Client: The target is a NIPSNAP protein from Bacillota: MQVELTKFRIKRDKSELVDEWMEFLKQNMQDALLSLDGEKMFVETIMRDTIGDREYLYWYSIQADDGETNSRAADCVDRRHIEYWNKCIDKAYRPKNLKNEVVMIPRRLKEYMNTLEKEEPVEV

The starting minibinder is: SKEEEIRYKIIDSLVALAEQAIADGDPELAESYIKQAAKLAREKYGRMEVKVLYYHLDNLKEALQ

Computed backbone of the complex, before any changes:
């Protein structure tokens, strides 16, 4: 299980385009969820905050360990999603992965997530 | 940090090499460079950077046709 929180900076004057981007994701939720299933992404949450005079996106995800082999999958919703990314994300600010201190997942949900991975533990 | 700056410079250089490989008509070499860049990006920077790299490769290949 890979749990990540990555911080990105939004380009100046792109706040409204980011609003359009988030509305696009909401309006296309079914297709977005299919894309997540293809990557074995259990949770993806995008949050926005303002620090000083700049805006940031916090990108939270929980993914199966073998989801890396599927991270290349792309569809029409992914293509527009990535196009918004390229227009809105300030590449001069390098992404920052935040340190995980603790990950708390109740046993029942954790076991369900494990059944969705390609390689399940062999009963011993 | 200095290590993060070097990592990004390597990724940017690999992307530039992929762009040149496409210009030279060698899409398989371009893909090899993008795979290396994606591996470096995934280790530290999350899956969206990987998806952006492959999206760029796909666009470069389409422009070659």
């Amino acid at each position: 299980m890979q749990v990540e929180l990555t911080k990105f900076r939004i380009k100046r004057d792109k706040s409204e385009l980011v609003d359009e981007w988030m509305e696009f994701l909401k309006q296309n939720m079914q297709d977005a969820l299919l894309s997540l299933d293809g990557e074995k992404m259990f949770v993806e949450t995008i949050m926005r905050d303002t620090i000083g005079d700049r805006e940031y996106l916090y990108w939270y995800s929980i993914q199966a360990d073998d989801g890396e082999t599927n991270s290349r999958a792309a569809d029409c919703v992914d293509r527009r999603h990535i196009e918004y990314w390229n227009k809105c994300i300030d590449k001069a600010y390098r992404p920052k992965n935040l340190k995980n201190e603790v990950v708390m997942i109740p046993r029942r949900l954790k076991e369900y997530m494990n059944t969705l991975e390609k390689e399940e533990p062999v009963e011993v | 940090s200095k290590e993060e700056e070097i990592r990004y410079k390597i990724i940017d250089s690999l992307v530039a090499l992929a762009e040149q490989a496409i210009a030279d008509g060698d899409p398989e070499l371009a893909e090899s460079y993008i795979k290396q860049a994606a591996k470096l990006a995934r280790e530290k920077y999350g899956r969206m950077e990987v998806k952006v790299l492959y999206y760029h490769l796909d666009n470069l290949k389409e422009a070659l046709q």

Consultant: Every structure and effect on binding here is computed, not measured.

Client: What does R47P/V50T/L57F do? Binder R47 forms salt bridges with target E39 and E44 and lies against M41, while the other two barely reach the target.

Consultant: Predicted affinity is about unchanged, so the template stays. Proline keeps only the M41 contact, suggesting those salt bridges are dispensable.

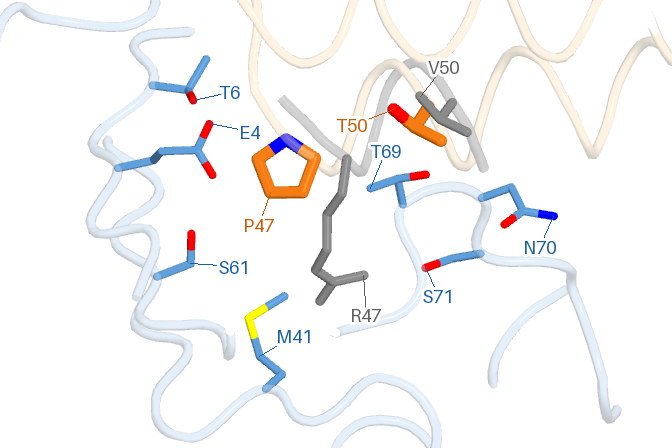
R47P/V50T near target M41, T69 and S71, with old side chains gray, new ones orange and target residues blue. Dashes in these pictures mark polar contacts in a single prediction; the text goes by what most predictions agree on, which may be fewer bonds.

Client: And Y8W/Y45F/E49M? Binder Y8 rests on target R94 and P95, Y45 grazes that area, and E49 touches P95.

Consultant: This design comes out ahead in the prediction and becomes the template. W8 and F45 both pack on target R94 and P95, and M49 on W85 and P95. Nonpolar side chains probably suit these rings, though no swap can be credited alone.

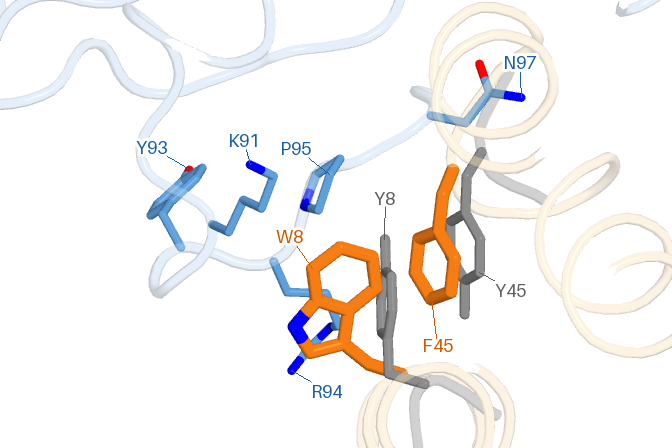
Y45F/Y8W beside target R94 and P95.

Client: What about F45Y/M48N/V52L? F45 covers target R94 and P95, M48 meets F8, W59 and W85, and V52 meets W85.

Consultant: It is predicted to destabilize the complex, and no reliable binding arrangement emerges. A polar asparagine among aromatic rings is one plausible cause.

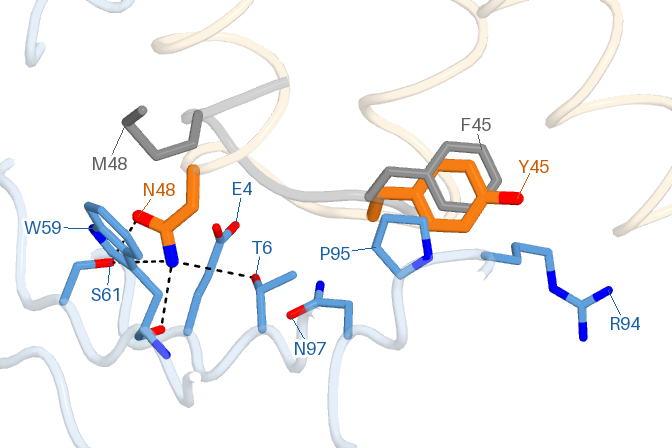
M48N/F45Y with target W59, R94 and P95.

Client: E4P? The binder's E4 leans on target R94.

Consultant: The prediction hardly moves, and the template stands. Proline also touches R94, so the acid seems unnecessary.

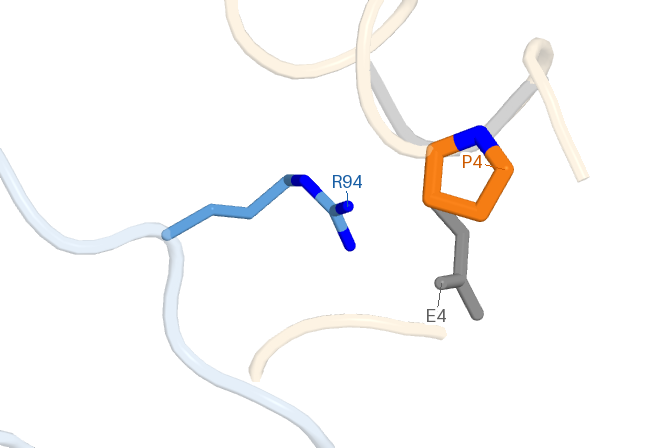
E4P next to target R94.

Client: How does W8E/M48N/Y55V fare? W8 covers target R94 and P95, M48 sits among the aromatics, and Y55 contacts R79, I82 and E83, hydrogen-bonding to the last.

Consultant: The predicted loss is large, with no dependable placement of the binder. All three swaps remove nonpolar surface, which may explain it.

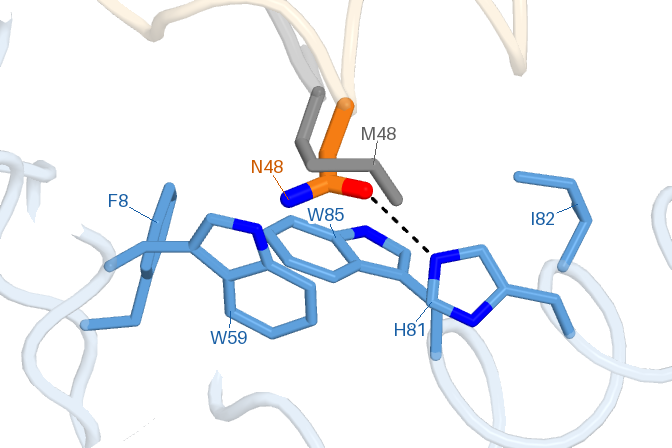
M48N among target F8, W59 and W85.

Client: And E4R/V52L/Y54W? These binder positions touch target R94, W85 and S71, respectively.

Consultant: Predicted affinity is lower. The binder shifts: R4 finds no stable partner, L52 stays on target W85, and W54 hydrogen-bonds to the T69 backbone. Binder R42 and K44 lose polar contacts, perhaps displaced by the added bulk.

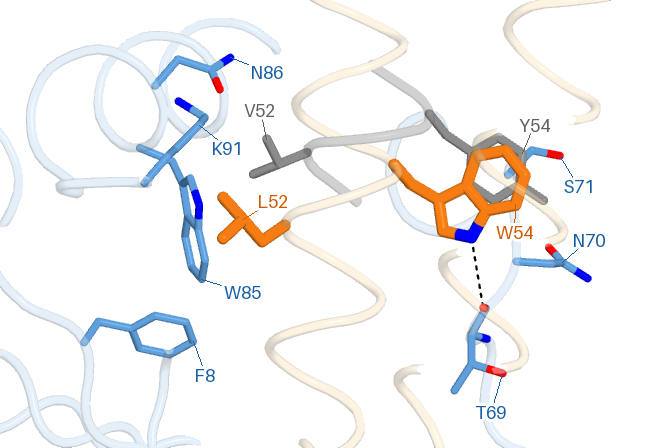
Y54W/V52L near target T69, S71 and W85.

Client: What of E4K/R47Q/K51H? Binder E4 touches target R94, R47 pairs with E39 and E44, and K51 with E39 and D78.

Consultant: It comes out behind in the prediction. K4 only brushes target K96, Q47 keeps M41, and H51 hydrogen-bonds to E39, but the salt bridges go. Since R47P was tolerated, losing K51 or putting a positive charge near target R94 seems likelier to matter.

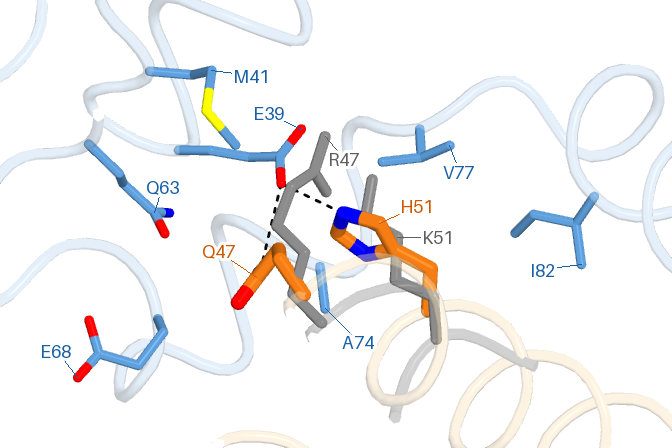
R47Q/K51H around target E39, M41 and I82.

Client: K44R/K51Q/Y55I? K44 makes a backbone hydrogen bond with target N97, K51 pairs with E39 and D78, and Y55 lies along R79, I82 and E83.

Consultant: That is a predicted loss, and the binder's position becomes uncertain. Removing K51's charge is again a suspect, though not isolated.

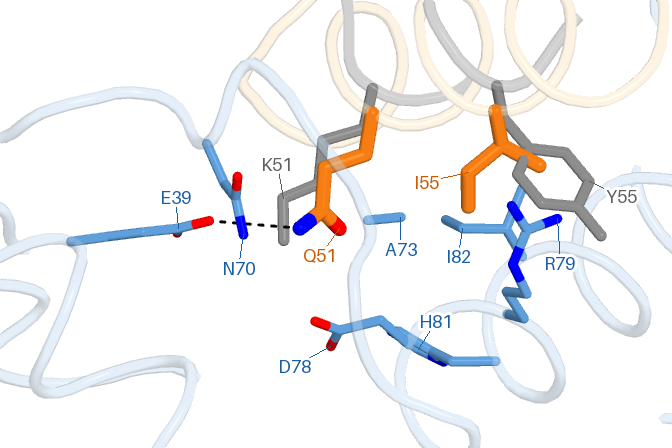
Y55I/K51Q near target E39, D78, R79 and I82.

Client: What about W8E alone, at the contact with target R94 and P95?

Consultant: It is predicted to destabilize the complex, leaving no trustworthy arrangement. Glutamate could in principle pair with arginine, but this spot apparently prefers a broad ring.

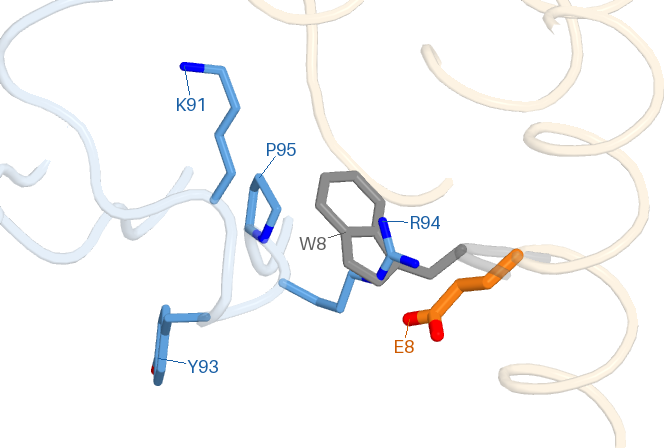
W8E beside target R94 and P95.

Client: And E43D/F45L/E62K? E43 has a backbone hydrogen bond to target N97, F45 rests on R94 and P95, and E62 has no lasting contact.

Consultant: Predicted affinity is higher, making this the template. The binder moves, and L45 adds target F8 and W85 to its contacts. Binder K44 now packs on target T6 and F8 and pairs with E44. D43 barely reaches the target and K62 stays free, so the benefit may lie in the new seating.

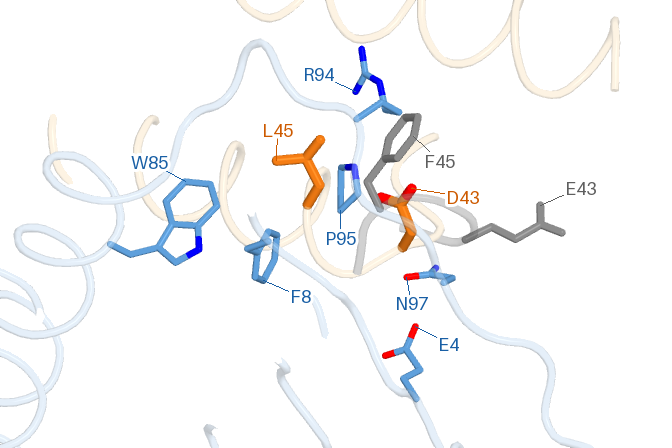
F45L/E43D with target F8, W85, P95 and N97.

Client: L45I? The leucine touches target F8, W85, R94 and P95.

Consultant: The prediction is about level, so leucine stays. Isoleucine trades P95 for K91, suggesting this hollow accepts different nonpolar shapes.

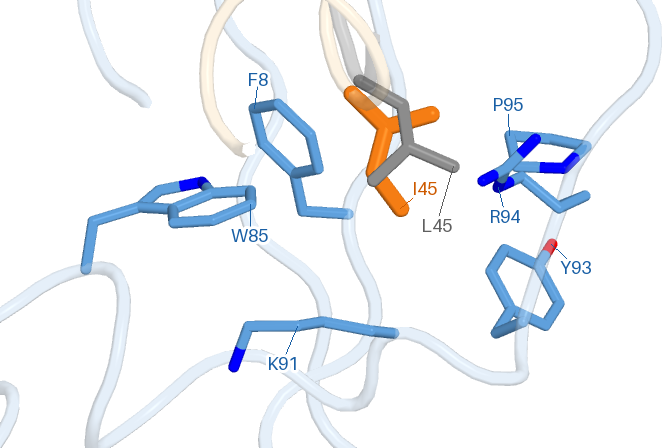
L45I near target F8, W85 and K91.

Client: How about D43E/L45Y/H56K? D43 grazes target E4 and N97, L45 occupies that hollow, and H56 grazes N86.

Consultant: This design falls behind in the prediction. In a shifted arrangement, E43 regains the backbone bond to target N97, Y45 keeps only P95, and K56 has no steady partner. Binder K44 leaves target T6 and F8. Tyrosine's hydroxyl may be hard to bury, but D43E could also be responsible.

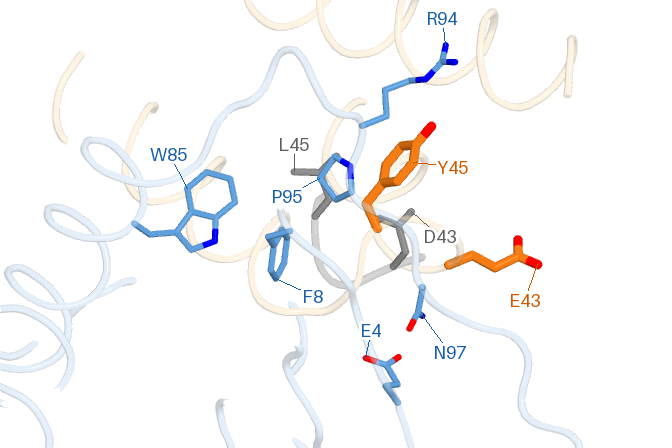
L45Y/D43E near target F8, P95 and N97.

Client: N59D? The asparagine hydrogen-bonds to target R79.

Consultant: The predicted gain is large, and this becomes the template. D59 forms a salt bridge with R79, and as the binder resettles, M48 picks up target W59 and I82. Charge pairing probably anchors this end of the helix, despite some lost contacts with target R72.

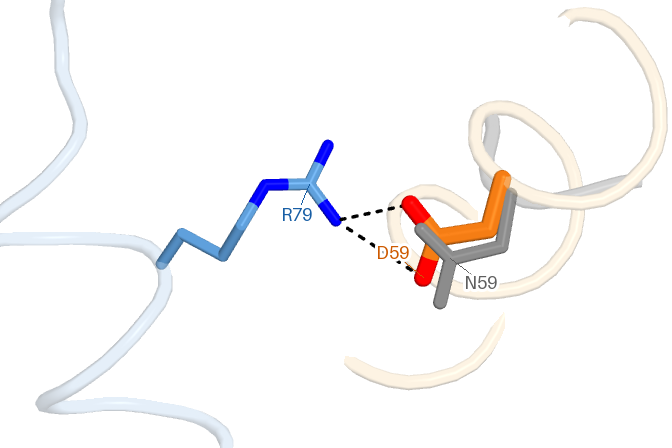
N59D facing target R79.

Client: And L45F/Y55I/L57W? L45 sits in its hollow, Y55 contacts target D78, R79 and I82, and L57 has no steady contact.

Consultant: It is predicted to stabilize the complex and takes over as template. F45 packs on target F8, W85, K91 and P95, I55 keeps R79 and I82, and W57 skims R72. Binder W8 also gains target A92 and P95. Better nonpolar packing may explain it, and Y55I evidently can be accommodated.

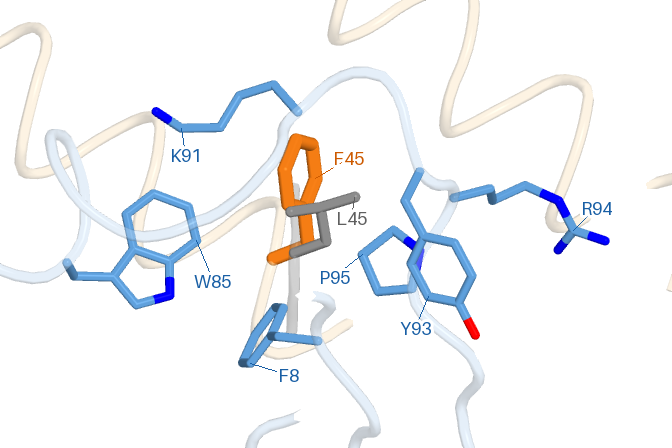
L45F among target F8, W85, K91 and P95.

Client: What does K44Y/K51F/Y54T do? Binder K44 pairs with target E44, K51 pairs with E39, and Y54 rests on S71 and R72.

Consultant: Predicted affinity is far lower, with no convincing placement. Replacing the lysines with rings presumably leaves those acids unpartnered, and threonine offers less packing surface.

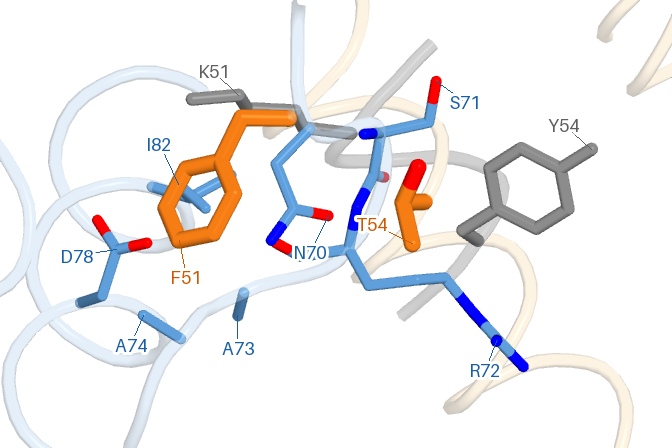
K51F/Y54T, laid onto the template's pose, near target S71, R72 and I82.

Client: And D43E alone? D43 hydrogen-bonds to target N97.

Consultant: It comes out far behind in the prediction. E43 barely reaches N97, the binder shifts, and K44 again leaves target T6 and F8. The shorter side chain seems to support this template's seating.

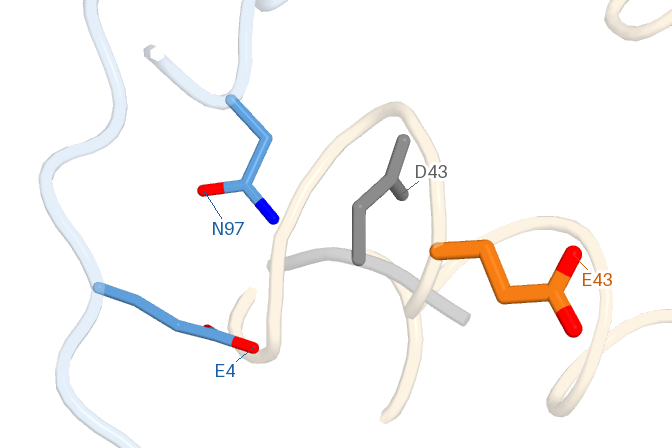
D43E near target E4 and N97.

Client: Which design is best overall?

Consultant: The one carrying Y8W/E43D/Y45F/E49M/Y55I/L57W/N59D/E62K, with predicted affinity far above the start and a confidently modelled interface: SKEEEIRWKIIDSLVALAEQAIADGDPELAESYIKQAAKLARDKFGRMMVKVLYIHWDDLKKALQ

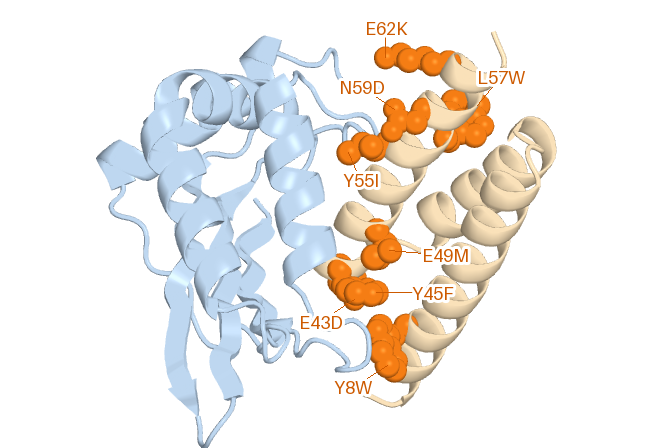
The final complex, with target pale blue, binder pale orange and changed side chains as orange spheres.

Client: So what does this target want?

Consultant: The predictions favor a nonpolar helix face against target F8, I82, W85 and P95: phenylalanine, leucine or isoleucine at binder position 45, methionine at 48 and 49, valine at 52 and isoleucine at 55. A ring at binder position 8 covers target R94 and P95.

Around that core, they favor complementary charges: binder D59 for target R79, K44 for E44 and K51 for E39, with the short D43 in the loop. Single swaps support aspartate at 43 and 59 and warn against glutamate at 8 and 43. Combined swaps argue, less firmly, against tyrosine at 45, asparagine at 48, leucine at 52 and replacing either lysine.